A tryptophan on a helix of Deinococcus hemoglobin stood out in the site targeted here, with leucines, alanines and a proline nearby and a glutamine and arginines adding polar character. The binder was a 66-residue minibinder that met this surface with strands and loops.

Target sequence: MLLTLAPHPDWPEAAPPTRAALGQAVGLLLPHDGQPAAALLGQPERWGDLQFLTSALRRGVPVLGWGSGAALLGRALGARVHVGELDWSEAPRGAQVERWKAARPQLWQSGRALAWAGTELPREVRDRFLAALPAWADRWPVLPSKRSAARRSCTPC

Starting binder: GERVRAIIFDEDGDELFDIEAPPSELSSDFEVLDYDPSTNSLLLRYKVNGRTFYILVEFLRERRRQ

Co-folded model of the target and the binder:
């Protein structure tokens, strides 16, 4: 099951985060929502989502964050967040920074967490994240043996 | 301007969030539990939807700019 902290039109299949869904989560999305990270201090109704994110990371659930979501993800992994027109995070300790925009990490990976600093998620980053998920929904390989066949789902096994 | 460092914890004591912000970003709905003048820190509590959160707010002086 693919989960998201905020609905996004490009991900209609992603479900809201519930405690029950966390045990079956194959991935978690942190979309850009345009909110400054500091605004969370005035929005305590959203802190359950922070608790969910922390739990997902602790369980090793793959996480994809972009724009404001990337800054939130970086903070959740212990990286410093800098306030600006769009908040941005340093890369977490030990992360692989694969692209830079000036002196700022643009694309970084820390374990199963993948972050894109821009507000629009590139298709290749989306496809990379989806390819890294642990299972998919309804494919079974068709080869001479029955092991080449599997049942369908869009994400989880 | 004046800044705070706010750290949000869940009821099990796990840190959820840590950010520096202007004090105006803090909600007025928090319950004040304690103030420690030696660290200039305020301890707050918030309950929502059956969950309890704690917030530690350190008031930062401009000595970092002095």
């Amino acid at each position: 099951m693919l989960l998201t902290l905020a609905p996004h039109p490009d991900w209609p299949e992603a479900a809201p985060p519930t405690r029950a869904a966390l045990g079956q989560a194959v991935g978690l999305l942190l979309p850009h929502d345009g909110q400054p990270a500091a605004a969370l201090l005035g929005q305590p109704e959203r802190w359950g989502d922070l608790q969910f994110l922390t739990s997902a990371l602790r369980r090793g659930v793959p996480v994809l964050g972009w724009g404001s979501g990337a800054a939130l993800l970086g903070r959740a992994l212990g990286a410093r967040v800098h306030v600006g027109e769009l908040d941005w995070s340093e890369a977490p300790r030990g992360a692989q920074v694969e692209r830079w925009k000036a002196a700022r990490p643009q694309l970084w990976q820390s374990g199963r967490a993948l972050a894109w600093a821009g507000t629009e998620l590139p298709r290749e980053v989306r496809d990379r994240f989806l390819a890294a998920l642990p299972a998919w929904a309804d494919r079974w390989p068709v080869l001479p043996s029955k092991r080449s066949a599997a049942r369908r789902s869009c994400t989880p096994c | 301007g004046e800044r705070v460092r706010a750290i949000i914890f869940d009821e099990d004591g796990d840190e959820l969030f840590d950010i520096e912000a202007p004090p105006s970003e803090l909600s007025s709905d928090f319950e004040v539990l304690d103030y420690d003048p030696s660290t200039n820190s305020l301890l707050l509590r918030y309950k929502v939807n059956g969950r309890t959160f704690y917030i530690l707010v350190e008031f930062l002086r401009e000595r970092r700019r002095q």

All structures and binding outcomes described here were predicted by computer, and none was measured.

In the starting model, the target's W47 lay against binder residues I8, F30, F53 and I55, and its L41 against binder residues A6, I19, E25 and L26. The backbone of binder residues E25 and S27 hydrogen-bonded to that of target G42 and L41, respectively. Every substitution was made in the binder, and each mutant was built from and compared with the incumbent, the best design up to that point.

As a variant of the starting design, the L16E and F30L double mutant was predicted to be a far weaker binder. L16 had rested on target L50 and Q51, and F30 on target P44 and W47. The mutant could not be placed reliably. A charge beside the target's L50 was a plausible cost, but the two substitutions were not separated.

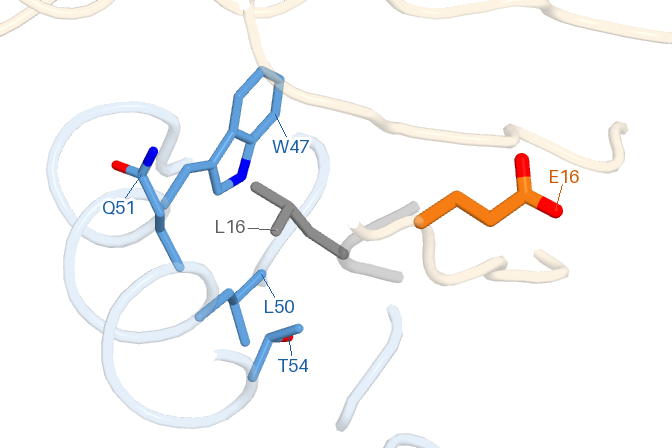
L16E is overlaid on the earlier pose near target W47, L50 and Q51, with the old side chain gray, the new one orange and target residues blue. Dashes in these pictures mark polar contacts in a single prediction; the description keeps to bonds found in a majority of the models.

E15T with I19R was a large loss for predicted binding. E15 had only grazed target T54 and R75, whereas I19 had sat against target A37 and L41. No dependable pose emerged. Putting arginine on that nonpolar patch seemed the likelier problem, although E15T may have contributed.

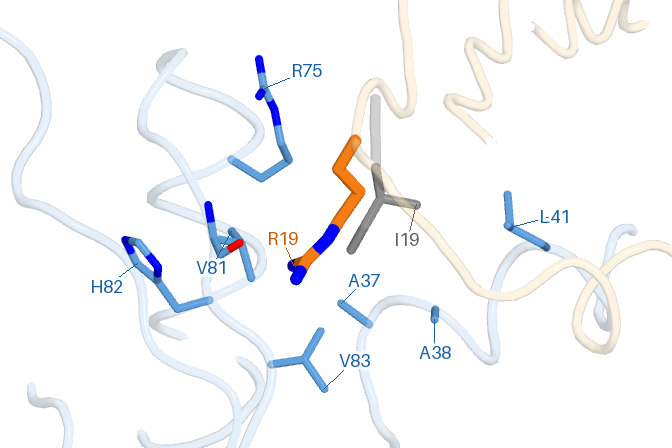
I19R is overlaid on the earlier pose near target A37, L41 and R75.

For the F30W mutant, modelled binding deteriorated. The phenylalanine had lain against target P44 and W47, and with tryptophan the binder's placement became uncertain. The larger ring system may not have fitted there.

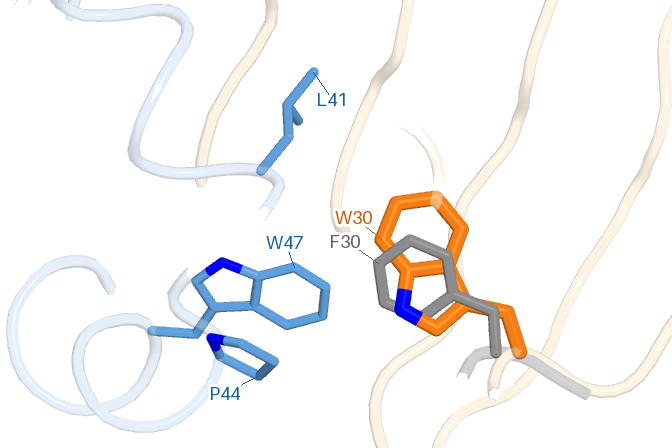
F30W is shown with target L41, P44 and W47.

With D10Y made, recognition of the target was expected to worsen. The aspartate had hydrogen-bonded to target Q51, and the mutant gave no trustworthy complex. A bulky tyrosine probably could not reproduce the geometry of that short polar link.

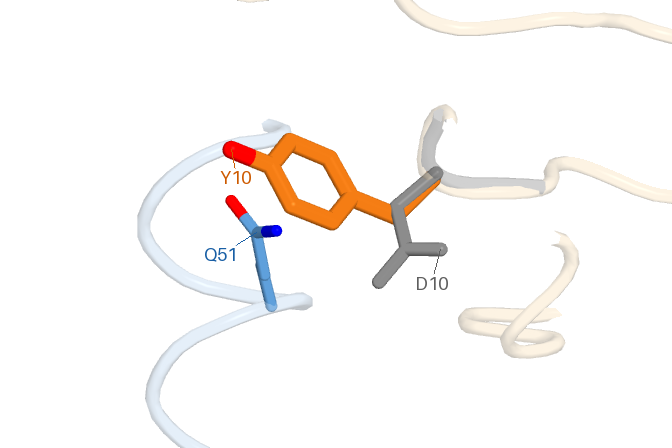
D10Y is overlaid on the earlier pose beside target Q51.

After R65Q, predicted affinity held at about the same level. Neither side chain at this position near the binder's C-terminus made lasting contact with the target, so the charge presumably mattered little. The substitution was not kept.

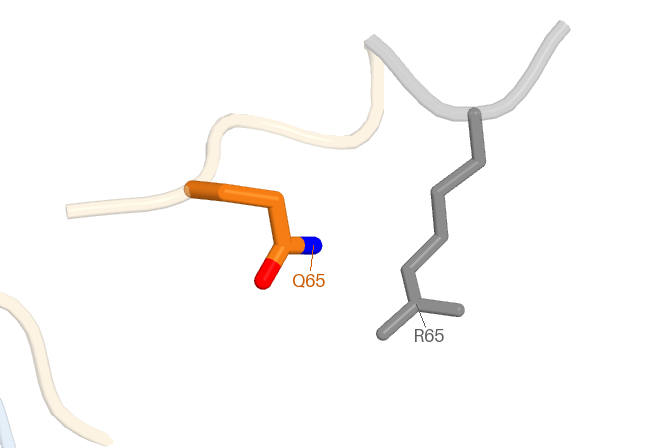
R65Q is shown in an overlay, with no target residue near enough to draw.

The D14L mutant was about the same as the incumbent in computed binding and was also set aside. A salt bridge to target R58 gave way to leucine packing against target T54 and R58. Arginine offers a hydrocarbon stem as well as a charge, so one kind of contact may have compensated for the other.

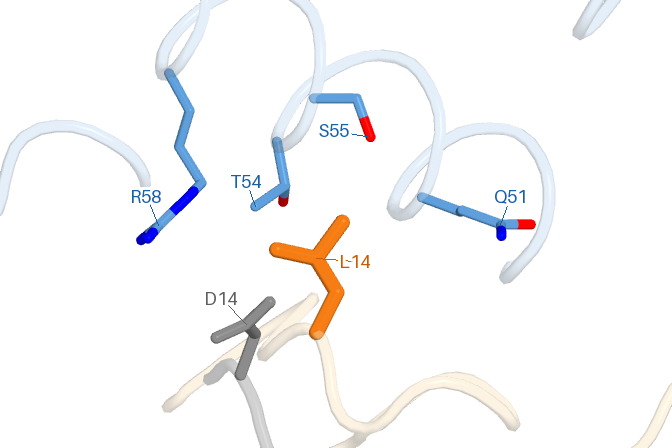
D14L is shown with target Q51, T54, S55 and R58.

S27P was modelled as a roughly equally effective binder and was not retained. Proline has no backbone NH, and the hydrogen bond to target L41 disappeared as the ring settled against target P44 and W47. Binder Y46 replaced F30 at the target's W47, and binder V48 reached its P44. The added packing may have offset the lost bond.

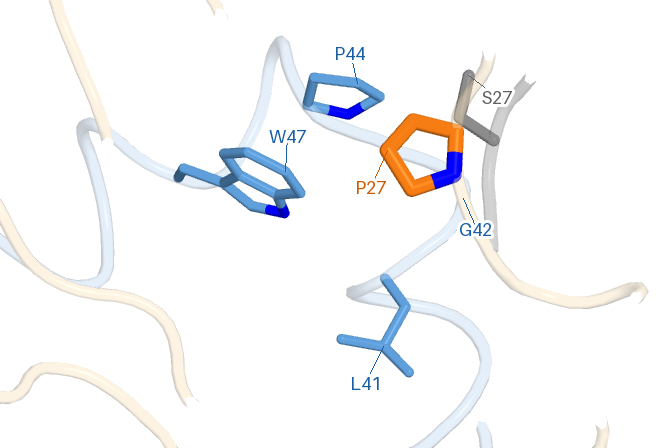
S27P is shown with target L41, G42, P44 and W47.

L16Y was a heavy loss for predicted binding. The leucine had fitted against target L50 and Q51, while tyrosine left no credible bound arrangement. Together with the earlier mutant containing L16E, this suggested a spot suited to a nonpolar side chain of moderate size.

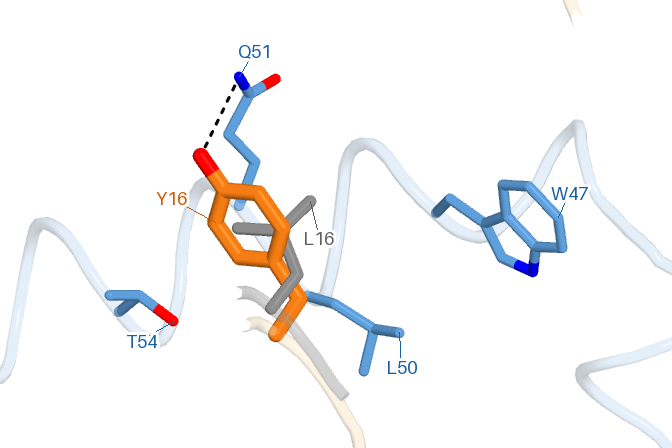
L16Y is shown with target W47, L50, Q51 and T54.

For the mutant combining A6P and F17M, computed binding deteriorated sharply. A6 had touched target L41, and F17 had spread across target A37, L40, L50, L72 and R75. The new contacts could not be established. Proline may have disrupted the hydrogen bonding of the binder's first strand, but methionine could also have been responsible.

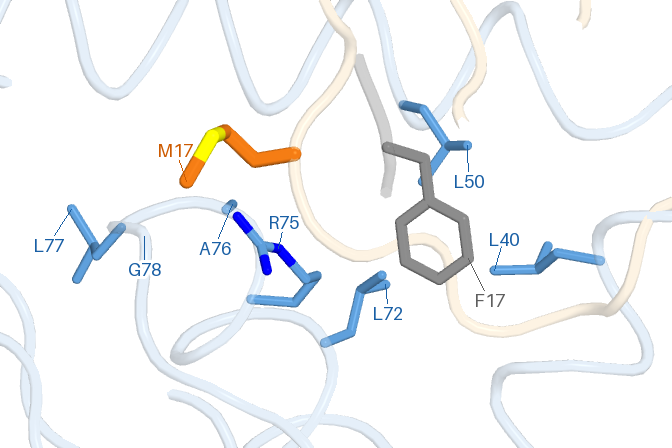
F17M is overlaid on the earlier pose near target L40, L50, L72 and R75.

With F17L and L26W made together, recognition was expected to become much poorer. These substitutions replaced both the ring lying by target L40 and L50 and a loop leucine resting on target L41. Without a reliable pose, this mutant alone could not show which mattered.

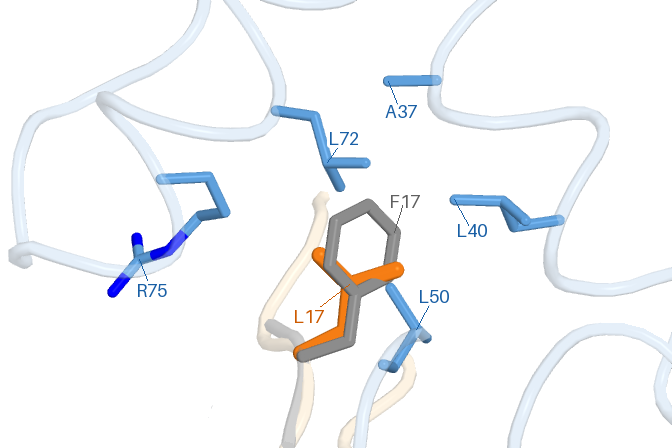
F17L is overlaid on the earlier pose near target A37, L40, L50 and L72.

As a result of A21R, predicted affinity decreased. The alanine, on the second strand, had only brushed target A38 and L41, and the mutant's position was unresolved. A long, charged side chain may have been hard to accommodate so close to those nonpolar residues.

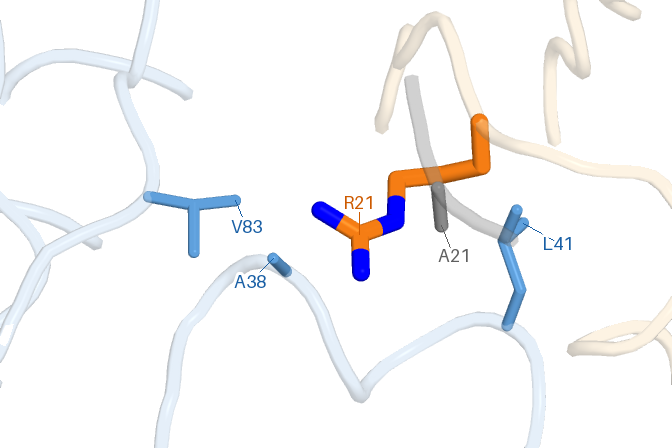
A21R is shown with target A38, L41 and V83.

The single F17L mutant was predicted to be a stronger binder than the incumbent and took its place. Of the phenylalanine's partners, leucine kept only target L40, while binder I19 gained contact with target V83. The smaller branched side chain may have let the second strand seat more comfortably. In hindsight, the earlier double mutant probably suffered from L26W, alone or in combination.

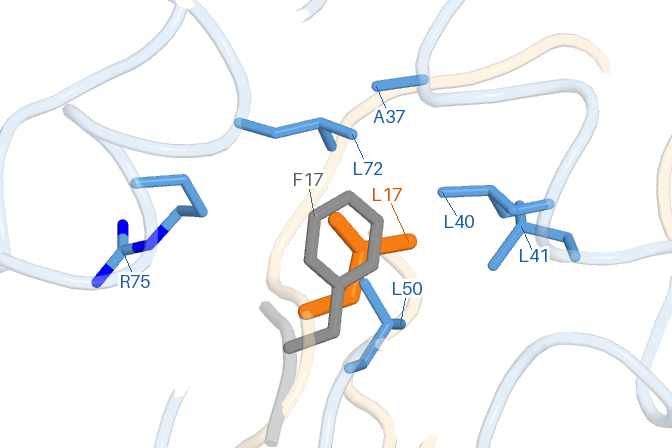
F17L is shown with target A37, L40, L41, L50, L72 and R75.

As a variant of this incumbent, F30V was about equally effective in modelled binding and was not carried forward. Valine lost the ring's contact with target W47 and made no steady one of its own, while binder V48 picked up target P44. The aromatic ring thus appeared dispensable, even though enlarging it had been costly.

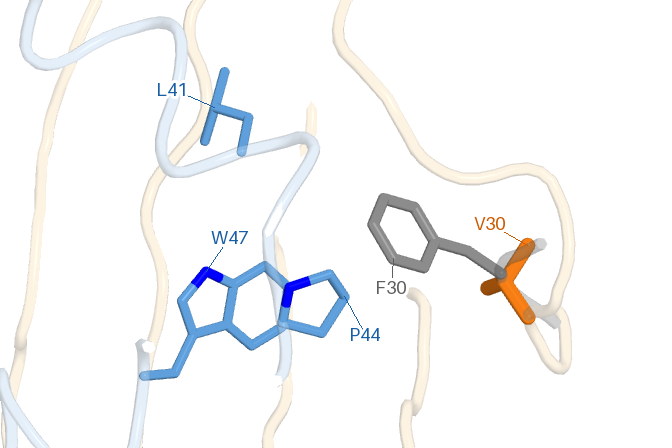
F30V is shown with target L41, P44 and W47.

F53L was a large loss for computed binding. This fifth-strand phenylalanine had also leaned on target W47, but replacing it left no well-defined complex. Its broad, flat ring probably provided packing against the tryptophan, or support for the binder's sheet, that leucine could not.

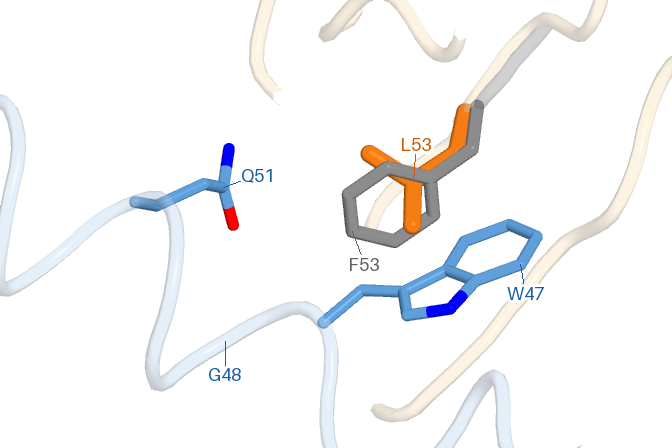
F53L is shown with target W47, G48 and Q51.

For the mutant carrying I8L and D14F, predicted binding improved greatly, and it became the incumbent. Binder position 8 stayed on target W47 but left L41, while F14 packed against target R58 in place of the salt bridge. Binder L17 shifted from target L40 to L41, and S27 regained its backbone bond to that residue and met target G42. Binder E25 and F30 lost their packing with target L41 and W47, respectively. An aromatic face can pair well with arginine, and leucine may have fitted the tryptophan better, but neither substitution was tested alone.

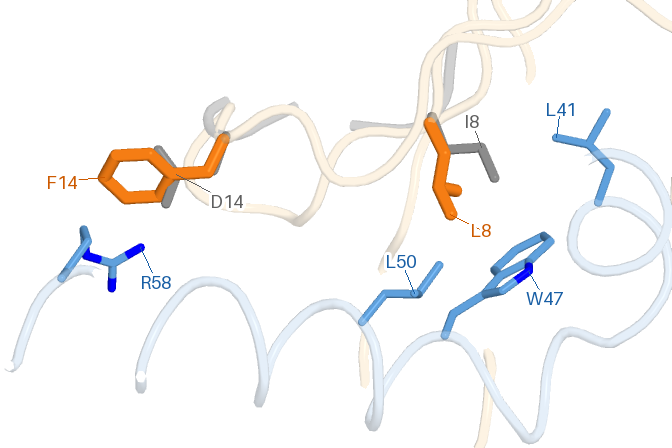
I8L and D14F are shown with target L41, W47, L50 and R58.

With S27A made, recognition was expected to improve, and the substitution was kept. Alanine preserved the backbone bond to target L41 and the contacts with target G42 and P44, and it also reached W47. Unlike proline earlier, it offered nonpolar packing without giving up the bond, which may explain the gain.

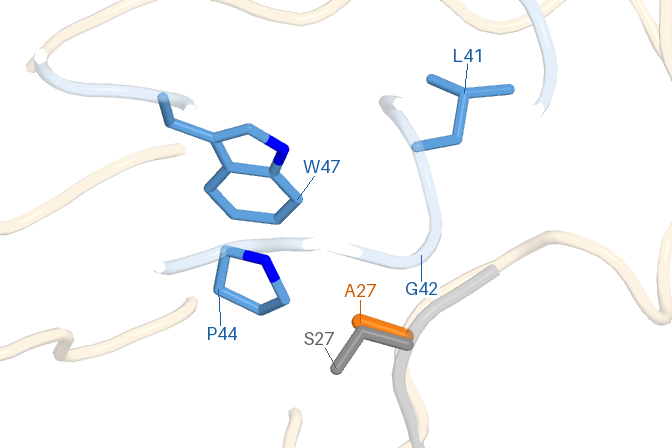
S27A is shown in an overlay with target L41, G42, P44 and W47.

After I19E and L42T, computed affinity roughly held, and the incumbent stayed. I19 had covered target A37, A38, L41, V81 and V83; glutamate kept L41 and formed a salt bridge with target R75. Binder E15 and D18 lost their hold on that arginine, while binder L17 gained target L40, L50 and R75. Binder position 42 made no stable contact either way. Gains and losses apparently balanced, and the nearby arginine may explain why an acid was tolerated where the mutant containing I19R had fared badly.

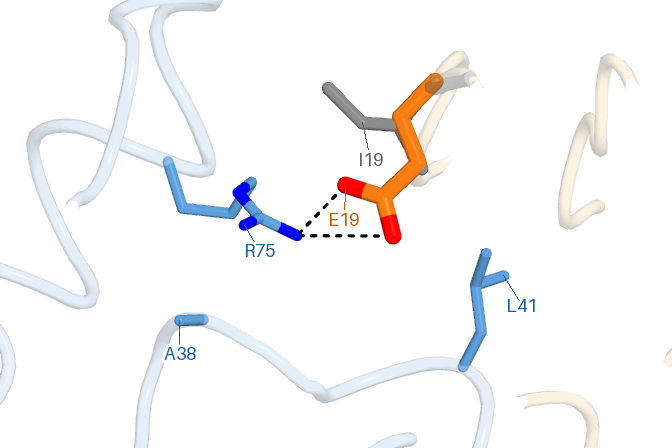
I19E is shown in an overlay with target A38, L41 and R75.

The Y46M mutant was predicted to be a weaker binder than the incumbent. Methionine retained the tyrosine's contact with target W47 and added P44, and binder E25 reached target A38, but binder A27 came away from the tryptophan. The fit around that residue seemed to matter more than the added contacts.

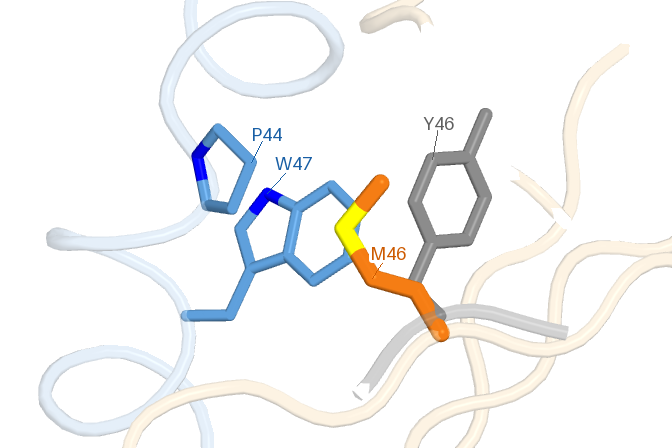
Y46M is shown with target P44 and W47.

Combining L17M and A21W gave what was modelled as a far weaker binder. L17 had nestled against target A37 and L41, with A21 at the fringe of target A38 and L41. No convincing pose remained. Crowding by tryptophan would fit the A21R result, but methionine at position 17 had also appeared in another poor mutant, so the cause stayed open.

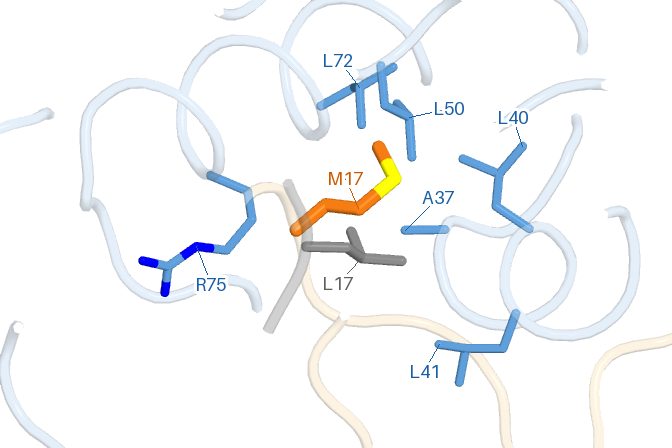
L17M is overlaid on the earlier pose near target A37, L40, L41 and L50.

The best design overall carried I8L, D14F, F17L and S27A. It was predicted to bind far better than the starting design, with a confidently modelled interface.

Final binder: GERVRAILFDEDGFELLDIEAPPSELASDFEVLDYDPSTNSLLLRYKVNGRTFYILVEFLRERRRQ

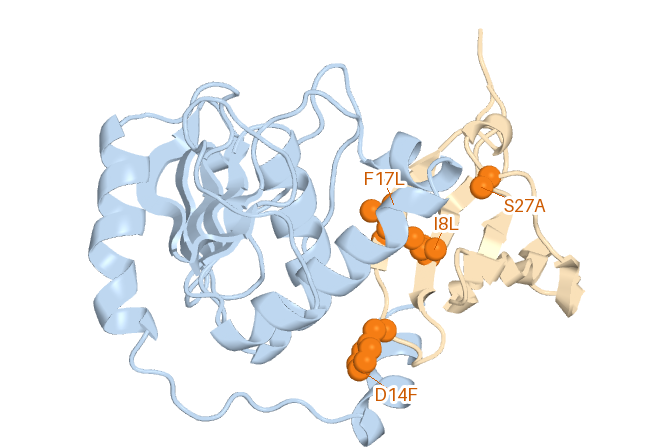
The final complex is shown with the target pale blue, the binder pale orange and the side chains changed from the start as orange spheres.

Overall, the predictions favored a close, largely nonpolar fit around the target's W47 and L41. On the binder, aromatic F53 and Y46 met the tryptophan alongside aliphatic L8, V48 and I55, while A6, L17, I19 and L26 covered the leucine. Alanine at binder position 27 touched both and kept its backbone hydrogen bond. Leucine was the preferred side chain among those tried at binder positions 16 and 17, and the short, polar D10 suited target Q51. Target R58 did not require an acidic partner, although the benefit of binder F14 was seen only together with L8.

The predictions disfavored larger side chains at binder positions 10, 16, 21 and 30, and removal of the rings at 46 and 53. Less certainly, because they were tried only in pairs, they also argued against proline at 6, glutamate at 16, methionine at 17, arginine at 19 and tryptophan at 26.